# Fitting a nanobody to a cupin surface

How can a binder grip a site made largely of loops, where nonpolar side chains lie among charges and exposed backbone? Burying carbon is generally favorable, but polar groups taken out of water need new partners. This is the problem posed by a cupin type-2 domain-containing protein from unclassified Elusimicrobiota.

Target sequence: MKQSARFGSLAKTAFRTLGTLQVGVLVDGLKGRPISVLRIKMRPRAVHAPLWHARTSEFFTVLEGDQWAKIDGRRRHFKKGDFAFLPPGSVHGFRAGKRGVEVLAVFSPPLDLEHPDIVPQKP

Starting nanobody: QVQLVESGGGLVQAGGSLRLSCAASGYTDKIYFMGWYRQAPGKERELVAGIFLSTDEQYYADSVKGRFTISRDNAKNTVYLQMNSLKPEDTAVYYCAAFTVTGFGSSYWGQGTQVTVSS

This is the structural model for those sequences.
Amino acid sequence: MKQSARFGSLAKTAFRTLGTLQVGVLVDGLKGRPISVLRIKMRPRAVHAPLWHARTSEFFTVLEGDQWAKIDGRRRHFKKGDFAFLPPGSVHGFRAGKRGVEVLAVFSPPLDLEHPDIVPQKP
Amino acid sequence: QVQLVESGGGLVQAGGSLRLSCAASGYTDKIYFMGWYRQAPGKERELVAGIFLSTDEQYYADSVKGRFTISRDNAKNTVYLQMNSLKPEDTAVYYCAAFTVTGFGSSYWGQGTQVTVSS
């Protein structure tokens, strides 16, 4: 399948609210692309409860602010320029710092926001 | 709102079987995953088995793999947990869970059904 190059600017991202996250789609993988690319924001001190992906790997890097993560039981602080790779089955949760956090996240296979492969770890 | 009603729990001897049922009602259109969690006294609640409704992909905890089977009836929005070769360690309250795409994985829970496995 042929794919065309795509261009854009972060300044023009349209966000939708999904729980504690604001999510902007930069690359929509559901149009036959091998990845999806999302810009994700969390408000100051917001918590994203622990979950794991059944199929999707995730790479993220911090664009602004910071967050604390618990990844497979280990605590780690992520500031601007830090990154993580999260394979399927990896349990991860986050708490945004006092100024919030913004990340760029890449998913492969693409994350389907209408049919997600997300499993919350606990109620 | 989604409501979940569990049934099928009870007292059984080790080596026996039980079948749990969970019926979902209400705004069920957005459910993408249904499953069973259990919680023994003094333990954290753990996922036992689950099923992704669009693909029928199933998940099992290592401790129950080969003994428990999850299945569903789409027409009735119902999932079942067939529990075979039960052990005393399987004693717990079993909770049905449903996850919806609204709110990015919002969860709904039943009241729980007690399963007790005697030696």

All structures and binding effects here are computed, not measured. Numbering runs sequentially along each chain and follows no antibody scheme.

At the start, the nanobody's three binding loops, CDR1 to CDR3, gather around the target loop from Glu114 to Pro123, whose far end rests on the nanobody's framework. CDR2 also meets target Trp52, Ala54 and Arg55, while CDR3 reaches target Leu18. Each step is compared with the working design, the best sequence up to that point.

## The loops around target Pro116

Problem 1. What happens with p.Phe52Arg in CDR2 and p.Phe104Leu in CDR3?

Solution. Predicted affinity is far higher, and both replacements enter the working design. Binder Phe52 lay against target Ala54, Asp117 and Val119; arginine forms a salt bridge with Asp117 and hydrogen bonds to the backbone of target His115 and Pro116. Leu104 keeps target Leu18 but trades Leu21, His48 and Ile118 for Pro116. Framework Leu47 gains a backbone hydrogen bond with target Gln121. Giving the aspartate a positive partner plausibly helps, though neither replacement is tested alone.

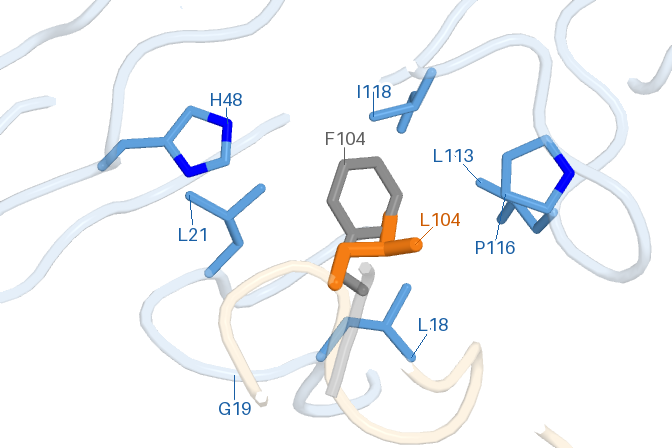
The p.Phe104Leu replacement, with the old side chain gray, the new one orange, and target residues including Leu18, Pro116 and Ile118 blue. The close-ups each come from a single predicted structure, whose polar contacts are dashed; the text counts only contacts that most of the models share.

Problem 2. How does the design respond to p.Lys30Glu and p.Phe33Tyr in CDR1?

Solution. It ranks far lower, and the pair is dropped. Binder Lys30 paired with target Glu114, and Phe33 covered target Val119 and Pro120. The variant cannot be placed reliably, so charge repulsion and an awkward hydroxyl remain only possible causes.

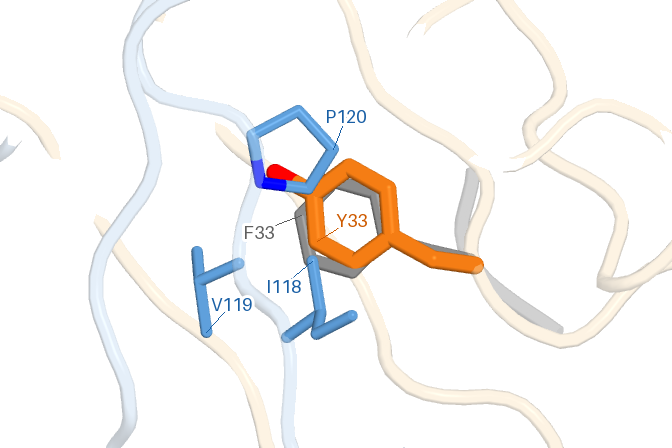
The p.Phe33Tyr replacement beside target Ile118, Val119 and Pro120.

## The middle of CDR3

Problem 3. What does p.Gly103Asp do?

Solution. The modelled interface improves, and Asp103 is kept. Like the glycine, it only grazes target Leu18 and Gly19, so contacts do not explain the gain. Replacing a flexible glycine may steady the loop.

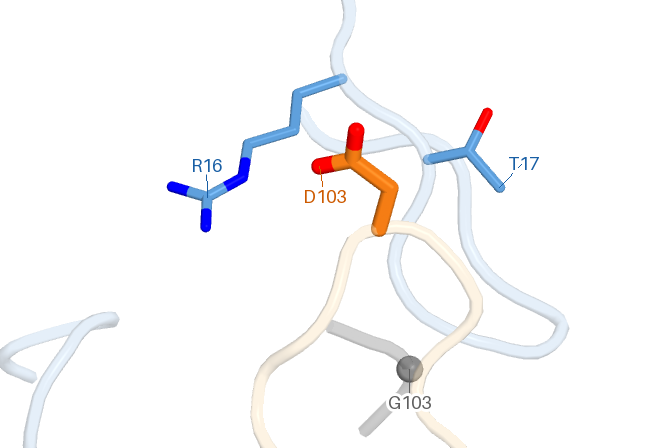
The p.Gly103Asp replacement near target Arg16 and Thr17, with the old binder laid onto the new pose.

Problem 4. Next door, what follows from p.Thr102Ser?

Solution. The ranking is about the same, and threonine stays. Either side chain merely brushes target Leu18, suggesting that threonine's extra methyl contributes little.

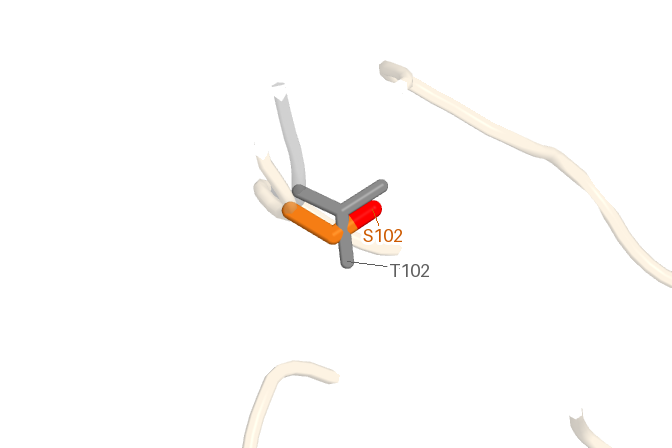
The p.Thr102Ser replacement, with no target residue close enough to draw.

Problem 5. How does p.Val101Thr fare?

Solution. Predicted affinity is essentially unchanged, so valine remains. It rests on target Pro116; the similarly shaped but more polar threonine keeps that contact and adds target Glu114, with no evident benefit.

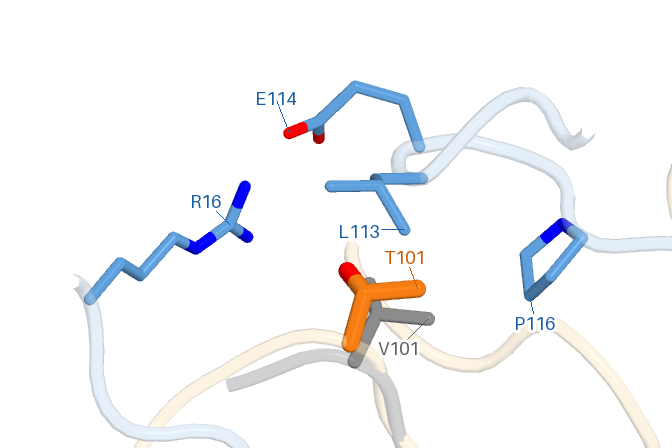
The p.Val101Thr replacement with target Arg16, Leu113, Glu114 and Pro116.

## Around target Val119 and Pro120

Problem 6. What comes of p.Gln58Thr in CDR2 with p.Phe99Ala in CDR3?

Solution. The modelled interface deteriorates, and the variant is set aside. Binder position 58 has no lasting target contact either way, and Ala99 still meets target Pro120, as the ring did. However, the nanobody shifts, losing salt bridges to target Glu114 and Lys122 and bringing its own Arg45 near that positive lysine. This rearrangement may account for the decline.

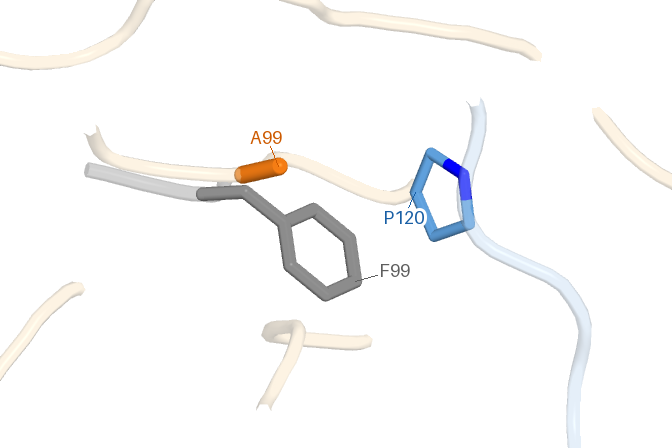
The p.Phe99Ala replacement beside target Pro120.

Problem 7. What is the effect of p.Phe33Tyr, p.Arg52Leu and p.Thr102Leu, one in each CDR?

Solution. This combination ranks lower and is not kept. Binder Leu52 still touches target Asp117, but lacks arginine's charge and its hydrogen bond to the target's His115 backbone. Tyr33 retains target Val119 and Pro120, while Leu102 only skims target Thr17 and Leu18. The salt bridge to target Glu114 also disappears. Lost polar pairing is a plausible cause, but the replacements cannot be separated here.

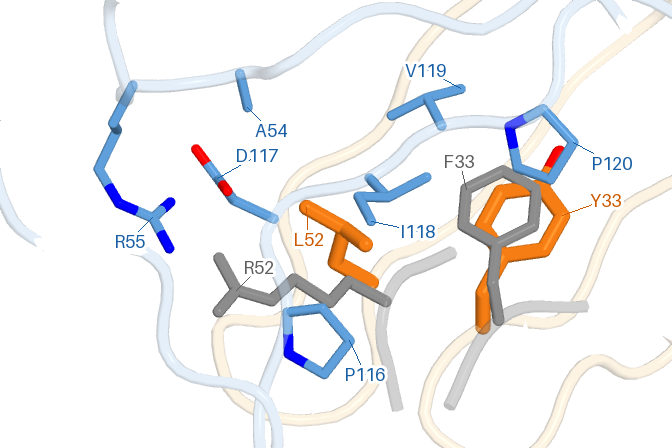
The p.Arg52Leu and p.Phe33Tyr replacements with target residues including Arg55, Asp117, Val119 and Pro120.

Problem 8. Within CDR3, what do p.Phe99Ala, p.Val101Thr and p.Ser107Leu do together?

Solution. Predicted affinity is higher, and all three join the working design. Ala99 nearly lets go of target Pro120, while Leu107 settles against it, where serine had no stable contact. Binder position 101 moves from target Pro116 to Glu114, Asp103 closes on target Gly19, and Leu104 engages target Pro116 and Ile118. Leu107 may take over the missing ring's job, although this step does not isolate it. The gain comes despite the loss of binder Lys30's salt bridge.

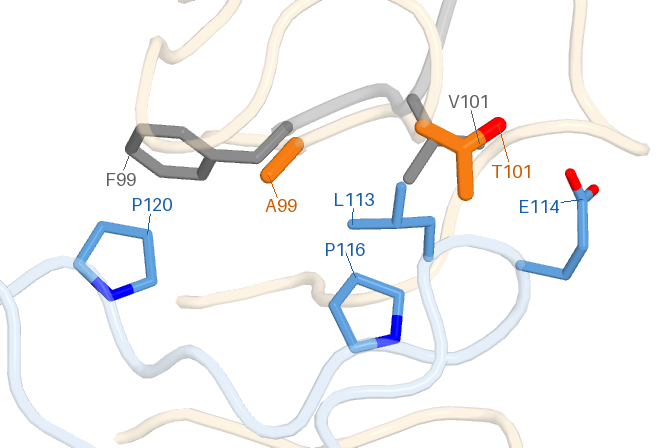
The p.Val101Thr and p.Phe99Ala replacements with target Leu113, Glu114, Pro116 and Pro120.

Problem 9. Where does a variant with p.Tyr32Glu and p.Phe33Gly in CDR1, plus p.Leu107Phe in CDR3, rank?

Solution. It ranks far lower and is discarded. Binder Tyr32 covered target Pro116 and Ile118, Phe33 covered target Val119 and Pro120, and Leu107 shared that last proline. No dependable pose emerges for the variant. Stripping both CDR1 rings probably removes important nonpolar packing.

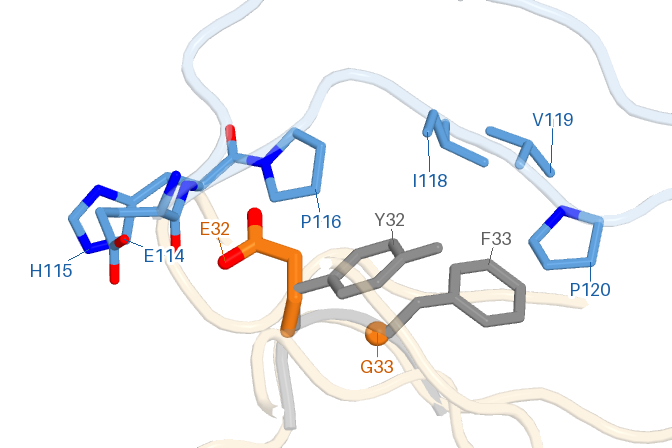
The p.Tyr32Glu and p.Phe33Gly replacements near target Pro116, Ile118, Val119 and Pro120, with the variant laid onto the earlier design's pose.

## The CDR3 and CDR2 flanks

Problem 10. In the remodelled CDR3, what does p.Thr102Ser do?

Solution. The modelled interface holds level, so Thr102 stays. Threonine lightly touches target Thr17, Leu18 and Gly19, whereas serine makes a backbone-to-backbone hydrogen bond with Gly19. A new bond need not bring a net gain, since it can simply replace one with water.

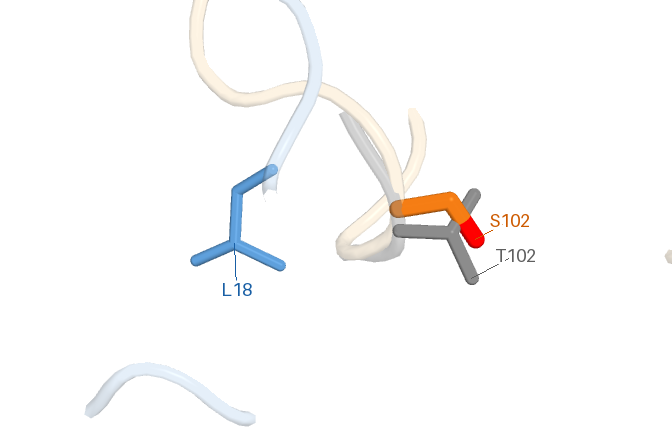
The p.Thr102Ser replacement beside target Leu18.

Problem 11. How do p.Tyr59Trp in CDR2 and p.Leu107Ile in CDR3 affect the design?

Solution. Predicted affinity is much lower, and neither is adopted. Binder position 59 still meets target Trp52, Ala54 and Val119, and position 107 still meets target Pro120. Elsewhere, Leu47 loses its backbone bond with target Gln121, and Leu104 leaves target Pro116 and Ile118. A larger ring or altered branching may disturb how the nanobody sits.

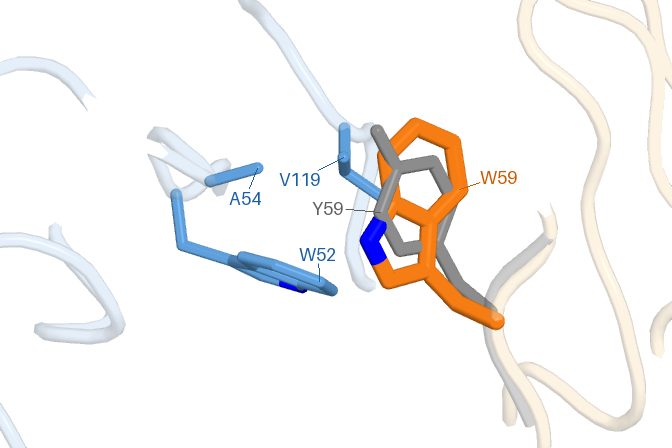
The p.Tyr59Trp replacement with target Trp52, Ala54 and Val119.

## The CDR1 rings and neighboring loops

Problem 12. What happens when p.Tyr32Phe removes a hydroxyl?

Solution. The ranking hardly moves, and tyrosine is retained. Both rings lie against target Pro116 and Ile118, which suggests that the ring does the work and the hydroxyl is dispensable.

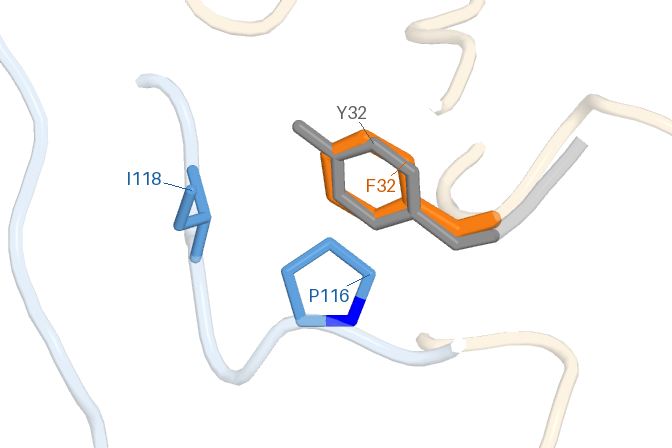
The p.Tyr32Phe replacement beside target Pro116 and Ile118.

Problem 13. What happens when p.Tyr32Trp enlarges that ring?

Solution. The modelled interface deteriorates sharply, so Tyr32 stays. Tryptophan still contacts target Pro116 and Ile118, but binder Arg52 loses its packing and salt bridge with target Asp117 and lies near the like charge of target Arg55. The extra bulk appears to upset charge pairing in the neighboring loop.

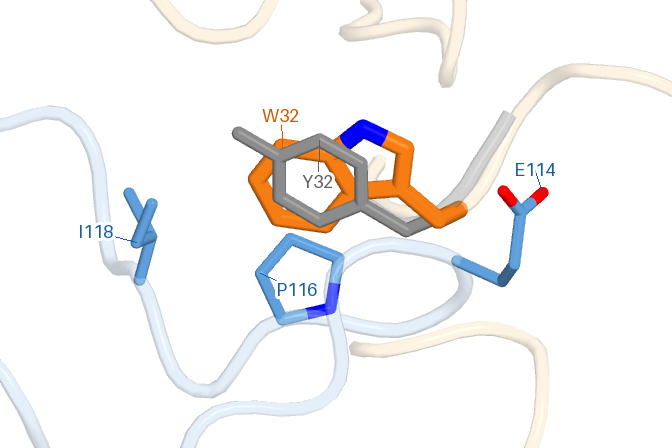
The p.Tyr32Trp replacement with target Glu114, Pro116 and Ile118.

Problem 14. What results from combining p.Phe33Tyr, p.Tyr59Val and p.Thr102Val?

Solution. The variant ranks much lower and is dropped. Tyr33 keeps target Val119 and Pro120, while the smaller Val59 holds target Trp52 and Val119 but loses Ala54. Val102 gains a backbone bond with target Gly19, yet Leu47's bond with target Gln121 disappears, and binder Glu57 approaches the negative target Asp117. Thinner packing and repulsion may both contribute.

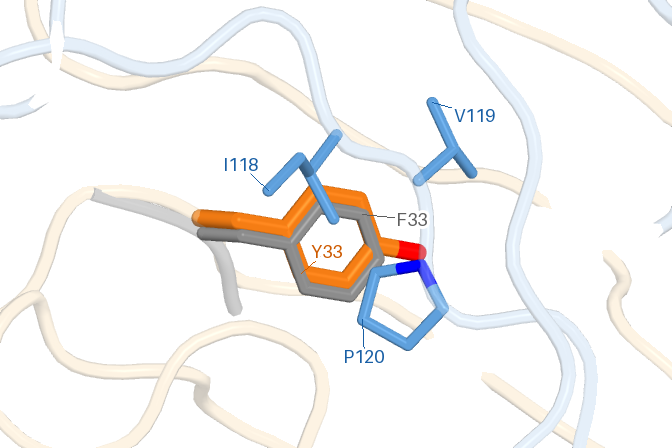
The p.Phe33Tyr replacement near target Ile118, Val119 and Pro120.

Problem 15. What does p.Phe33Tyr do alone?

Solution. Predicted affinity is lower, so phenylalanine remains. The ring still covers target Val119 and Pro120, but binder Leu47 again loses its backbone bond with target Gln121. The added hydroxyl seems poorly accommodated beside these nonpolar residues, and may have contributed to the declines in steps 2, 7 and 14.

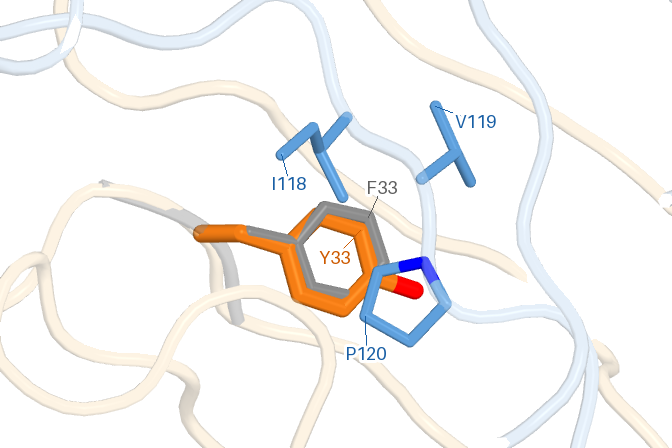
The p.Phe33Tyr replacement with target Ile118, Val119 and Pro120.

Problem 16. How does the pair p.Tyr32Gln and p.Phe33Met compare?

Solution. It ranks far lower, leaving the working design unchanged. The original rings covered target Pro116 and Ile118 through Pro120; the variant's placement is too uncertain to assign contacts. As in step 9, flexible residues seem poor substitutes for this pair of flat rings.

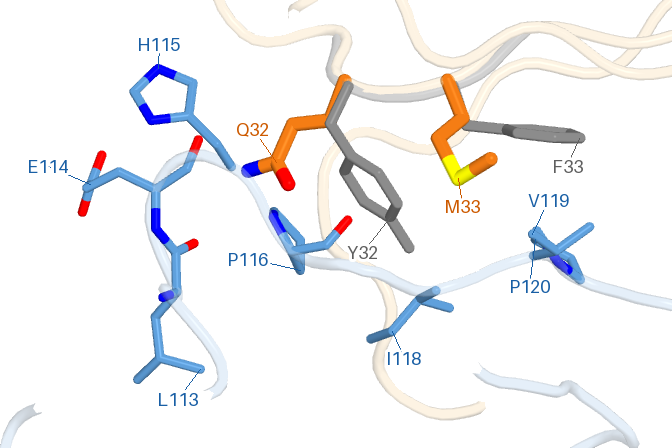
The p.Phe33Met and p.Tyr32Gln replacements near target Pro116, Ile118, Val119 and Pro120, with the variant laid onto the earlier design's pose.

Problem 17. What follows from p.Ser54Val in CDR2 and p.Leu104Ala in CDR3?

Solution. The modelled interface deteriorates greatly, and neither is kept. Binder position 54 touches target His115 either way. Leu104 nestled against target Leu18, Pro116 and Ile118, whereas alanine only brushes Leu18, Leu21, His48 and Leu51. Asp103 also loses its packing against target Gly19. Lost nonpolar bulk is the likelier cause, though Val54 may share in it.

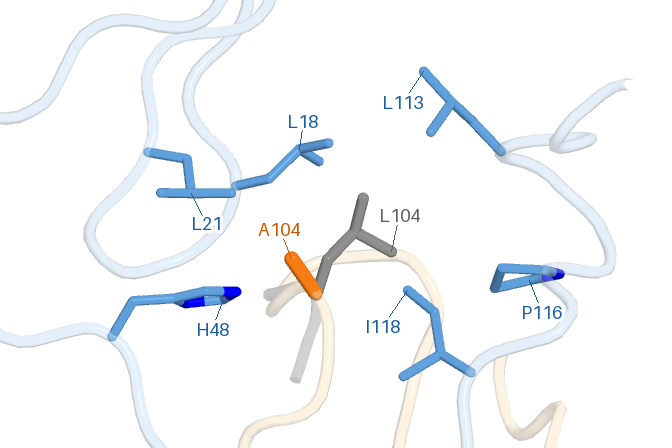
The p.Leu104Ala replacement among target residues including Leu18, Pro116 and Ile118.

## The whole interface

The best design overall carries p.Phe52Arg, p.Phe99Ala, p.Val101Thr, p.Gly103Asp, p.Phe104Leu and p.Ser107Leu. It ranks far higher than the start, and its interface is predicted with confidence.

Final sequence: QVQLVESGGGLVQAGGSLRLSCAASGYTDKIYFMGWYRQAPGKERELVAGIRLSTDEQYYADSVKGRFTISRDNAKNTVYLQMNSLKPEDTAVYYCAAATTTDLGSLYWGQGTQVTVSS

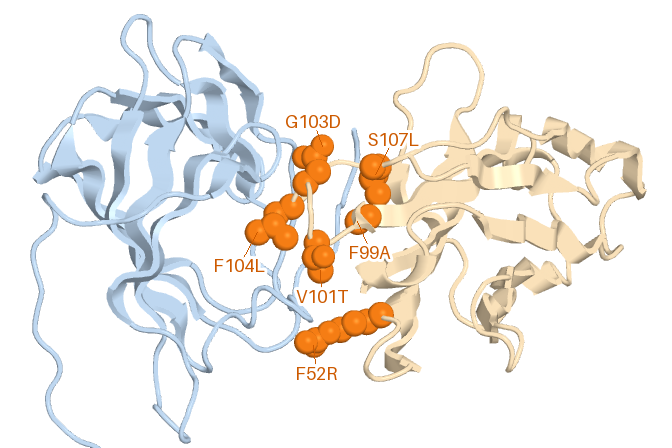
The final complex, with the target pale blue, the binder pale orange, and side chains that differ from the start as orange spheres.

The predictions favor closely sized nonpolar side chains along the target's Pro116 to Pro120 stretch: tyrosine or phenylalanine at binder position 32, phenylalanine at 33, and leucines at 104 and 107, the latter alongside Ala99 and Thr101. They also favor binder Tyr59 against target Trp52, Arg52 facing target Asp117, and aspartate over glycine at 103. Of these preferences, only those at 32, 33 and 103 rest on single replacements.

The favored pose also keeps binder Leu47's backbone bond to target Gln121, and salt bridges from binder Glu44 and Glu57 to target Lys122 and Arg55, respectively. Binder position 102 accepts threonine or serine. The predictions argue against tryptophan at 32 and tyrosine at 33 and, from combined replacements, against removing both CDR1 rings, resizing position 59 or trimming 104 to alanine.